The binder in this study covers a patch of strands and neighboring loops on the FixG C-terminal immunoglobulin-like domain-containing protein from unclassified Candidatus Micrarchaeota. The patch mixes aromatic and aliphatic side chains with charges of both signs. The binder is a nanobody, and both chains are numbered sequentially, without an antibody numbering scheme. Nothing here has been made or assayed: all structures and binding effects are computed.

Target sequence: MKIKYSHFPLSLRAFTRSELELTIEVENDDGQAYWIEADITLQNGLSLVPDSSLQKGRTRLGIVKEGEIKSKKLKIFSKTDPGEYKITLAVYAFDRDAVIANRQDKEITLRSERL

Starting nanobody: QVQLQESGGGLVQAGGSLRLSCTASGRTSSIYPMGWFRQAPGKEREFVATVFWDDGETDYADSVKGRFTISRDNAKNTVYLQMNSLKPEDTAVYYCAAYGFSDSLGPLVIAYWGQGTQVTVSS

Structure prediction before any mutation:
């Protein structure tokens, strides 16, 4: 199972309310279907909702069958001072018995900058 | 505190059909996908089918694809298993299962099981 991450924009604009789009892509190169879930944890200054109130959540990418590629896009809202801000991801592949077949953890560091 | 109640099992001749139902009660907001497992005499319990609560996506064991259809009624907290073209090898106790998370960001588990309903397919 191959997992790719990308985000746009590459950096945040400090002091301004802004948005970042995180993309999680899963390719299933294994011989069975997996149920893909992602846990996301955001540092304060980032949020899953526009009012800055939600720093933790879980999202479902779906059932990824053998040879299939699926992706999920998430909006992340920001109101930040200059500095570094972290996104922590845990991506789980569950089998049909709810056994974890694969888990990949990723920390993404975003830089917030003044113009 | 979720209870699962199965119904619809019974005796049927090969080539026949049955429809199983499973209704969830209690704290049903903690349930995620629901589905069916089965256990034949002398065998391990095996996955049959599941349906995801949020988008209706389904997954089936290869042995039942094309013959069984899982569906849901979110308003009734109920899942159905339509079993067509039944074979003697489908004879088993069928268990309803509800998946959930042990807490808000814990791992996925099979959190609740029904007591099972017998399906017997005669030649």
């Amino acid at each position: 199972m191959k997992i790719k991450y990308s985000h746009f924009p590459l950096s945040l604009r400090a002091f301004t309310r802004s948005e970042l789009e995180l993309t999680i892509e899963v390719e299933n190169d294994d011989g069975q279907a997996y149920w893909i879930e992602a846990d996301i944890t955001l540092q304060n200054g980032l949020s899953l909702v526009p009012d800055s109130s939600l720093q933790k959540g879980r999202t479902r990418l779906g059932i990824v069958k053998e040879g299939e590629i699926k992706s999920k896009k998430l909006k992340i809202f920001s109101k930040t001072d200059p500095g570094e801000y972290k996104i922590t991801l845990a991506v789980y592949a569950f089998d049909r018995d709810a056994v974890i077949a694969n888990r990949q953890d990723k920390e993404i560091t975003l830089r917030s900058e003044r113009l | 505190q979720v209870q699962l109640q199965e119904s619809g099992g019974g005796l049927v001749q090969a080539g026949g059909s049955l429809r199983l139902s499973c209704t969830a009660s209690g704290r049903t907001s903690s349930i995620y996908p629901m589905g069916w497992f089965r256990q034949a005499p002398g065998k391990e319990r095996e996955f049959v089918a599941t349906v995801f609560w949020d988008d209706g996506e389904t997954d089936y064991a290869d042995s039942v694809k094309g013959r069984f259809t899982i569906s849901r009624d979110n308003a009734k907290n109920t899942v159905y298993l339509q079993m067509n073209s039944l074979k003697p090898e489908d004879t088993a106790v069928y268990y309803c299962a509800a998946y959930g998370f042990s807490d808000s960001l814990g791992p996925l588990v099979i959190a609740y099981w029904g007591q099972g309903t017998q399906v017997t397919v005669s030649s």

At the outset, the nanobody's Phe47, Thr50, Phe52, Tyr99 and Leu108 gather around the target's Trp35. Acidic residues in CDR2 pair with the target's Arg60, Lys70 and Arg96, while CDR3 stretches from its Arg58 to its Asp97. Each design modifies the best design so far and is compared with it, and changes are kept only if predicted binding improves.

## Design 1: Positions 109 and 110

In CDR3, Val109, which grazes the target's Ala98, goes to Leu, and Ile110, which rests against the target's Asp97, goes to Val. Computed binding goes down sharply, and no reliable placement of the nanobody emerges. Both changes are chemically mild, and the contacts do not explain so large an effect.

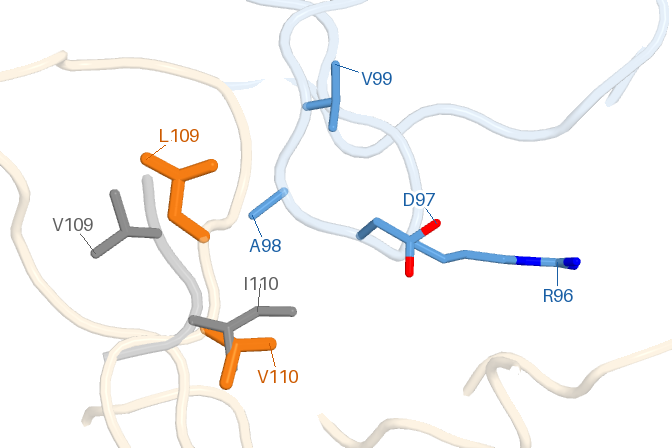
Val109 to Leu and Ile110 to Val, overlaid on the earlier pose near target Asp97 and Ala98, with old side chains gray, new ones orange and target residues blue. Dashes in these pictures mark polar contacts in a single prediction; the text goes by what most predictions agree on, which may be fewer bonds.

## Design 2: Along CDR3

The changes are Ser102 to Lys, Gly106 to Thr, Val109 to Leu and Ile110 to Thr. Ser102 has no stable contact, Gly106 hydrogen-bonds through its backbone to the target's Arg58, and the other two meet the target's Ala98 and Asp97. The result is a large predicted loss, with no dependable model of the complex. Branched threonine may restrict a bend that glycine allows, though any of the changes could contribute.

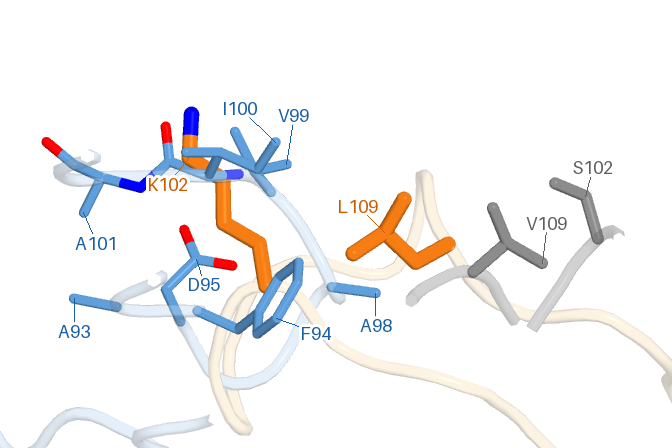
Val109 to Leu and Ser102 to Lys, overlaid on the earlier pose near target Phe94, Ala98 and Ile100.

## Design 3: Tyr32 and Asp54

Tyr32 to Phe alters a CDR1 residue that hydrogen-bonds to the target's Glu37 and lies against both it and Arg60. Asp54 to Pro replaces a CDR2 salt-bridge partner of that arginine. Computed binding goes far down, leaving the nanobody's position uncertain. Neither new side chain can make the old polar bond, and proline may also distort CDR2.

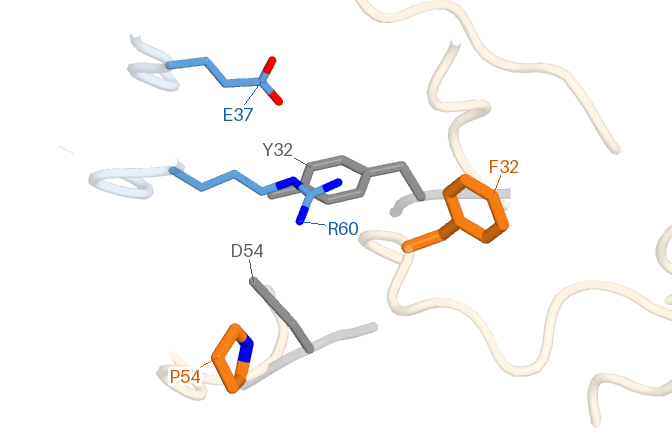
Tyr32 to Phe and Asp54 to Pro, with target Glu37 and Arg60.

## Design 4: Phe101 and Ser104

Within CDR3, Phe101 goes to Arg and Ser104 to Pro. The phenylalanine leans on the target's Arg58, and the serine has no lasting contact. This brings a predicted gain, and both changes are carried forward.

Arg101 forms a salt bridge with the target's Glu37 and still lies along Arg58, despite their like charges. The backbone of Pro104 hydrogen-bonds to Arg58, while the nanobody's Tyr32 lets go of Glu37 and Arg60. A charged partner for Glu37 plausibly outweighs those losses, and proline may steady the loop, but their shares cannot be separated.

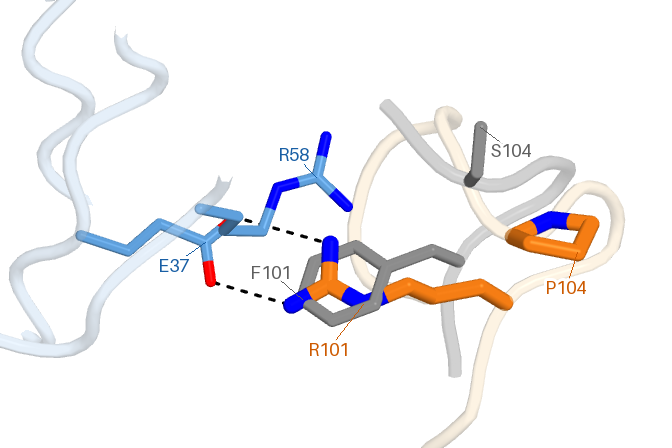
Phe101 to Arg and Ser104 to Pro, with target Glu37 and Arg58.

## Design 5: Phe52 and CDR3

Phe52 to Leu replaces a CDR2 ring touching the target's Trp35, Arg60 and Ile63. Leu105 to Phe and Gly106 to Ser alter residues whose backbones bond to the target's Arg58, and Ile110 to Thr alters a contact with its Asp97. The predicted loss is large, and no trustworthy arrangement is found. One possibility is that leucine cannot span three neighbors as a flat ring does.

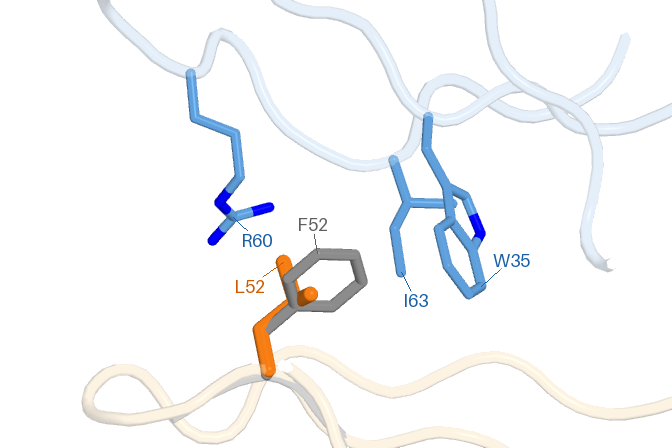
Phe52 to Leu, overlaid on the earlier pose with target Trp35, Arg60 and Ile63.

## Design 6: Around Trp35 and Arg60

Phe52 to Leu returns with Asp54 to Gly, Tyr99 to Arg and Gly106 to Ala. Both old rings touch the target's Trp35, and Tyr99, in CDR3, also meets its Ala98 and hydrogen-bonds to its Arg96 backbone. Asp54 and Gly106 engage the target's Arg60 and Arg58, respectively. Computed binding goes down steeply, with no credible complex. Stripping two rings from Trp35 and adding positive charge near Arg96 may both be costly.

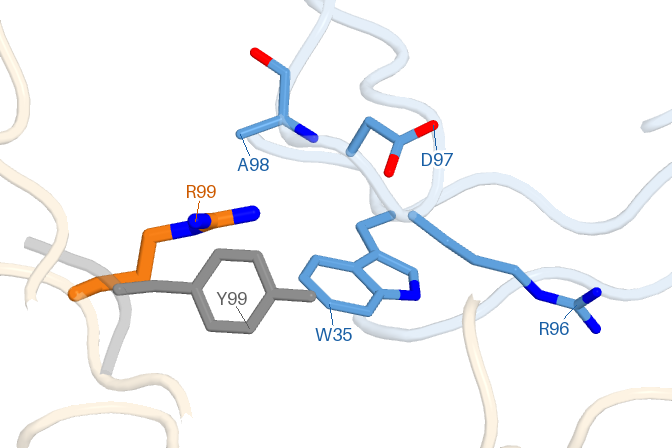
Tyr99 to Arg, overlaid on the earlier pose with target Trp35, Arg96, Asp97 and Ala98.

## Design 7: A pair of leucines

Ile31 to Leu changes a CDR1 residue with no steady contact, and Val109 to Leu one that brushes the target's Ala98. A predicted loss follows. Leu31 stays free of the target and Leu109 still only brushes Ala98, so the contacts offer no explanation.

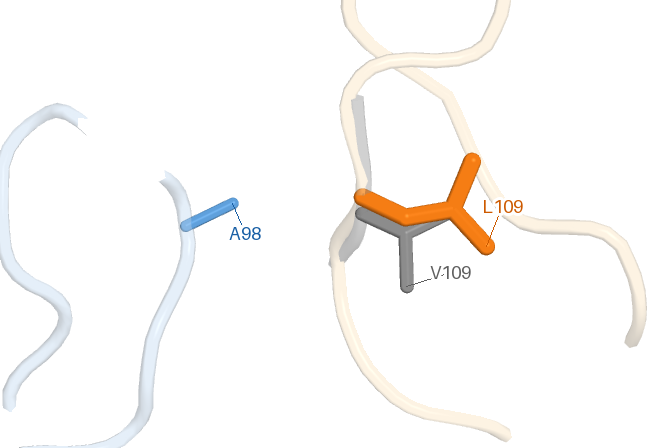
Val109 to Leu, with target Ala98.

## Design 8: CDR1 and the end of CDR3

In CDR1, Ser30 goes to Gly and Pro33 to Ala; in CDR3, Val109 goes to Leu and Ala111 to Lys. Of the old residues, only Val109 keeps even a light contact, with the target's Ala98. Computed binding goes up, and all four changes join the best design so far.

Lys111 lies against the target's Asp97 and forms a salt bridge with it, and Leu109 now settles against Phe94 and Ala98. Gly30 and Ala33 make no stable contact. Elsewhere in the nanobody, Pro107 reaches the target's Tyr92, Leu108 trades Trp35 and Phe94 for Ile100, Phe47 leaves Trp35, and Tyr32 returns to Arg60. The new charge pair and rearranged nonpolar contacts probably work together. Leu109 appears in three earlier losses, so its value seems to depend on its surroundings.

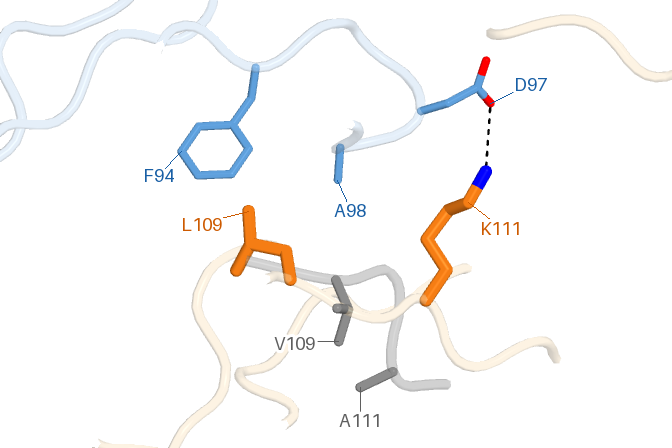
Val109 to Leu and Ala111 to Lys, with target Phe94, Asp97 and Ala98.

## Design 9: Both sides of the patch

Phe52 to Trp and Thr58 to Phe enlarge CDR2 residues, the first touching the target's Trp35, Arg60 and Ile63, the second skimming Ile63. Pro107 to Val and Lys111 to Asn replace the partners of the target's Tyr92 and Ile100 and of its Asp97. A heavy predicted loss results, and the binding geometry is unresolved. Larger rings may crowd CDR2, and neutral asparagine cannot form a salt bridge.

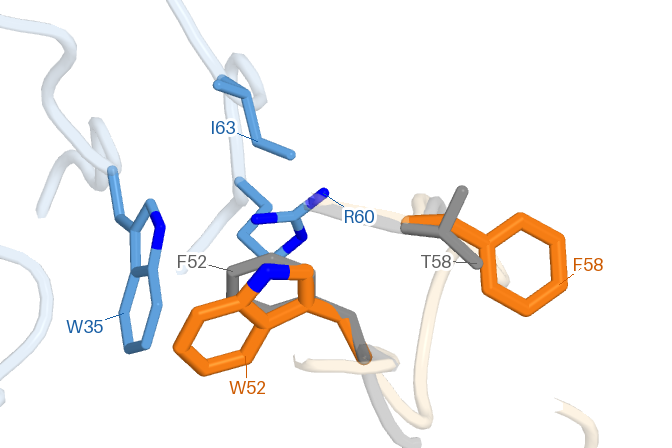
Phe52 to Trp and Thr58 to Phe, overlaid on the earlier pose with target Trp35, Arg60 and Ile63.

## Design 10: Revisiting starting residues

The changes are Gly30 to Ser, Ala33 to Pro, Pro104 to Ser and Lys111 to Ala. The first two residues have no steady contact, Pro104 by now only grazes the target's Arg58, and Lys111 pairs with its Asp97. Computed binding goes down by a wide margin.

Pro33 touches the target's Trp35 and Ala111 its Ala98, but the Asp97 salt bridge is gone, and neither serine engages the target. The nanobody also loses the Tyr99 and Gly106 hydrogen bonds and Glu57's contact with the target's Gly62. The reverted residues may therefore help hold their neighbors in place.

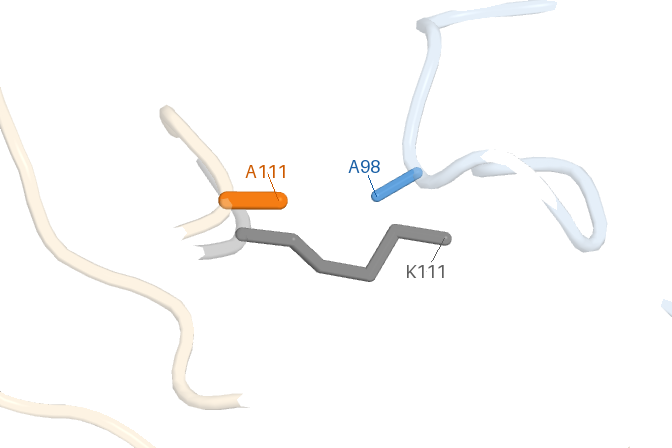
Lys111 to Ala near target Ala98, with the old binder overlaid on the new pose.

## Design 11: Glu57 and CDR3

Glu57 to Phe replaces a CDR2 residue that pairs with the target's Arg60 and Lys70, touches Gly62 and Ile63, and hydrogen-bonds to the Ile63 backbone. Tyr99 to Gly, Pro107 to Leu and Leu109 to Trp alter contacts spanning the target's Trp35, Tyr92, Phe94, Arg96, Ala98 and Ile100. The predicted loss is severe, with no convincing placement. Removing both the carboxylate and the tyrosine ring likely takes away too much support.

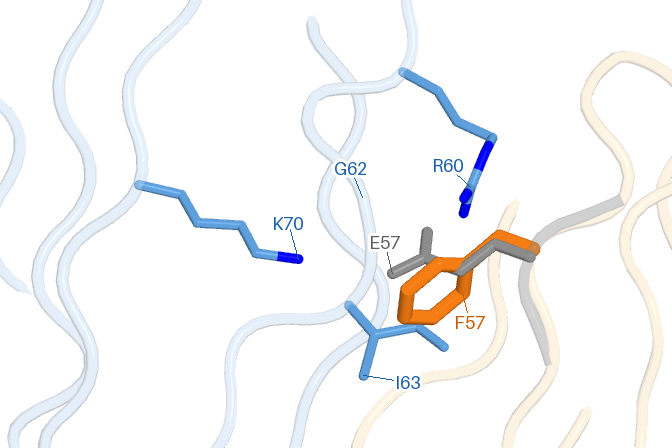
Glu57 to Phe, overlaid on the earlier pose with target Arg60, Gly62, Ile63 and Lys70.

## Design 12: Thr50 and Lys111

Thr50, in CDR2 against the target's Trp35, goes to Ser, and Lys111, paired with the target's Asp97, goes to Thr. Computed binding goes down greatly, and the complex cannot be modelled with confidence. Threonine lacks lysine's reach and charge, a likely cost, although the methyl group lost beside Trp35 could matter too.

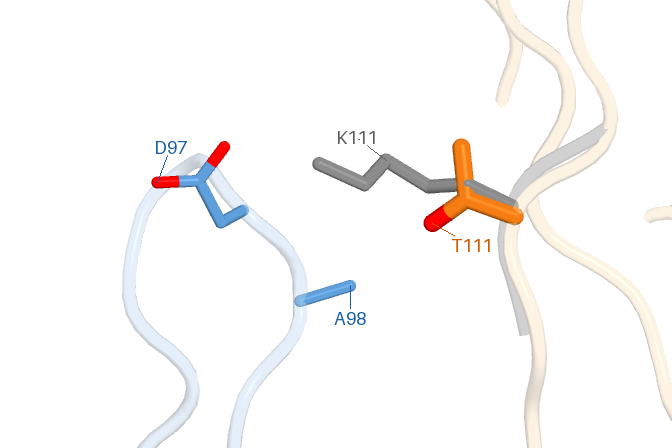
Lys111 to Thr, overlaid on the earlier pose with target Asp97 and Ala98.

## Design 13: Phe52 and Leu108

Phe52 to Tyr adds a hydroxyl to the ring beside the target's Trp35, Arg60 and Ile63. Leu108 to Lys puts a charge on a CDR3 contact with the target's Ile100. Together they give a large predicted loss.

Tyr52 keeps the ring's contacts and takes over the target's Gly62 from the nanobody's Glu57, and Tyr32 regains the target's Glu37. Lys108 finds no stable partner. Losing leucine's nonpolar contact is the more visible cause, though the hydroxyl is not tested alone.

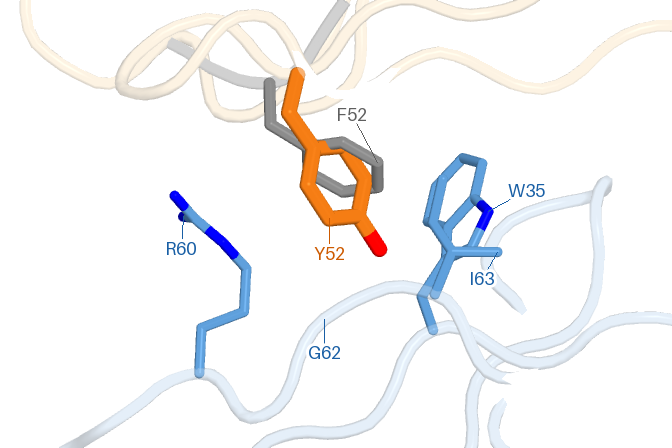
Phe52 to Tyr, with target Trp35, Arg60, Gly62 and Ile63.

## Design 14: Tyr99 and Arg101

Tyr99 to Asn shrinks the residue meeting the target's Trp35, Arg96 and Ala98. Arg101 to Glu reverses the charge that pairs with the target's Glu37 beside Arg58. Computed binding goes far down, and no clear binding mode remains. Glutamate might suit Arg58 but would be expected to repel Glu37, and asparagine cannot cover Trp35 as a ring does.

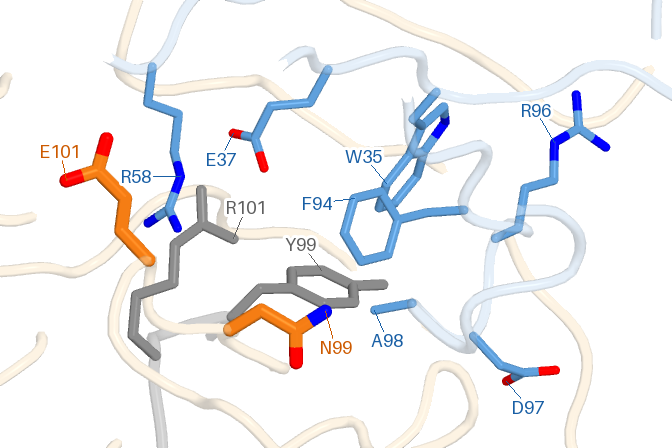
Arg101 to Glu and Tyr99 to Asn, overlaid on the earlier pose with target Trp35, Glu37, Arg58 and Arg96.

## Design 15: Tyr99 and Leu109

Tyr99 to Phe removes the hydroxyl that bonds to the target's Arg96 backbone. Leu109 to Gly removes the side chain lying against the target's Phe94 and Ala98. The predicted loss is large. Phe99 still touches the target's Trp35 and Ala98 but makes no hydrogen bond, and Gly109 loses contact. Either deficit could be responsible, and glycine may also loosen the loop.

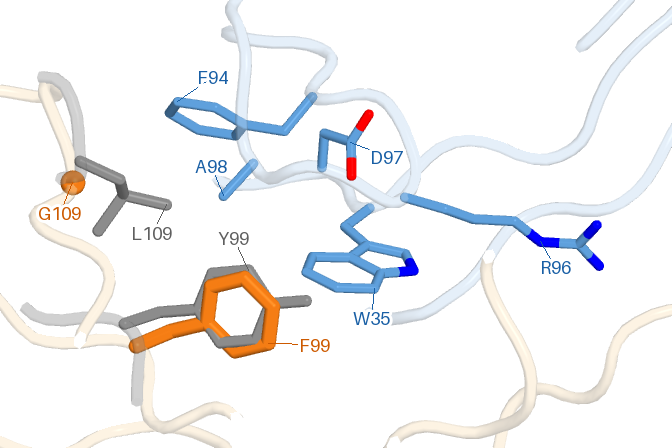
Tyr99 to Phe and Leu109 to Gly, with target Trp35, Phe94, Arg96 and Ala98.

## Design 16: Across CDR3

Ser102, without a steady contact, goes to Ile. Gly106 to Ser, Leu108 to Gly and Lys111 to Ile alter partners of the target's Arg58, Ile100 and Asp97, respectively. Computed binding goes down sharply, and the nanobody shifts on the target.

Ile102 remains unengaged, Ser106 keeps the backbone bond, Gly108 skims the target's Phe94, and Ile111 meets its Arg96 and Ala98. The nanobody's Tyr32 gains the target's Trp35 and Glu37, and its Glu44 pairs with Arg96, but Phe47, Thr50 and Phe52 each lose a contact. The Ile100 and Asp97 contacts may help fix the nanobody's orientation.

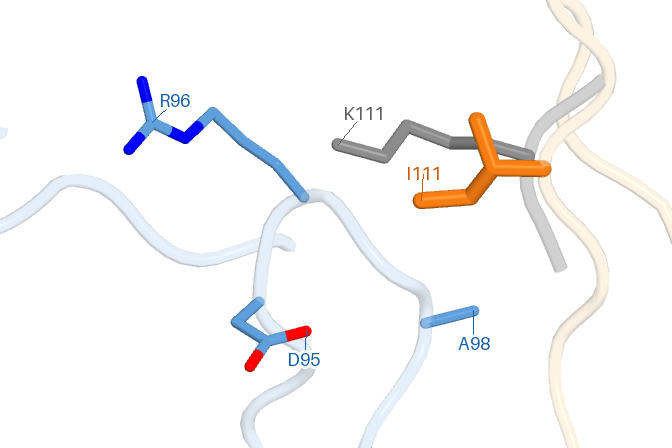
Lys111 to Ile near target Asp95, Arg96 and Ala98, with the old binder overlaid on the new pose.

## Design 17: Pro104 and Gly106

Pro104, lightly touching the target's Arg58, goes to Ser, and Gly106, whose backbone bonds to that arginine, goes to Pro. The outcome is a predicted loss.

Ser104 now makes a backbone bond to Arg58, while Pro106 instead lies against the target's Tyr92 and Ile100, and Leu108 loses Ile100. The nanobody's Tyr32 and Arg101 gain contact with the target's Glu37. Moving the proline seems to reshape CDR3, exchanging contacts without improving the fit.

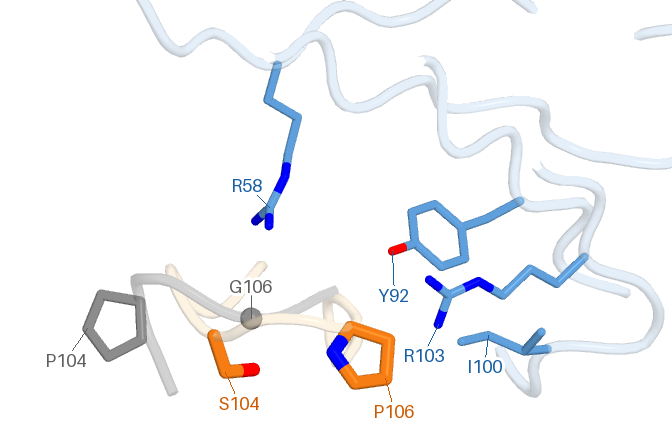
Gly106 to Pro and Pro104 to Ser, with target Arg58, Tyr92 and Ile100.

## What the predictions favor

The best overall is design 8, with a confidently modelled interface and a large predicted gain over the start. It carries Ser30 to Gly, Pro33 to Ala, Phe101 to Arg, Ser104 to Pro, Val109 to Leu and Ala111 to Lys.

Final nanobody: QVQLQESGGGLVQAGGSLRLSCTASGRTSGIYAMGWFRQAPGKEREFVATVFWDDGETDYADSVKGRFTISRDNAKNTVYLQMNSLKPEDTAVYYCAAYGRSDPLGPLLIKYWGQGTQVTVSS

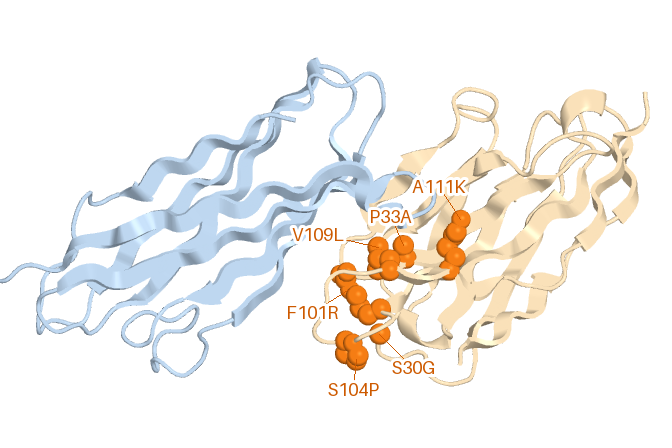
The whole final complex, with the target pale blue, the binder pale orange and side chains that differ from the start as orange spheres.

Because changes always come in groups, preferences at single positions are inferences. Around the target's Trp35, the predictions favor the nanobody's Thr50 and aromatic rings at 52 and 99, with a hydroxyl at 99 to reach the target's Arg96 backbone. They favor acids at nanobody positions 55, 57 and 59 for the target's Arg60, Lys70 and Arg96, and long basic side chains at 101 and 111 for its Glu37 and Asp97. The target's Tyr92, Phe94, Ala98 and Ile100 suit the nonpolar run of Pro107, Leu108 and Leu109, preceded by Gly106 with its backbone bonded to the target's Arg58.

In the nanobody, the predictions disfavor reversing the charge at 101, neutralizing 57 or 111, replacing Phe52, Tyr99 or Gly106, and putting glycine or a charge into the nonpolar run. They favor a binder that matches the charges on this patch while keeping its nonpolar side chains covered.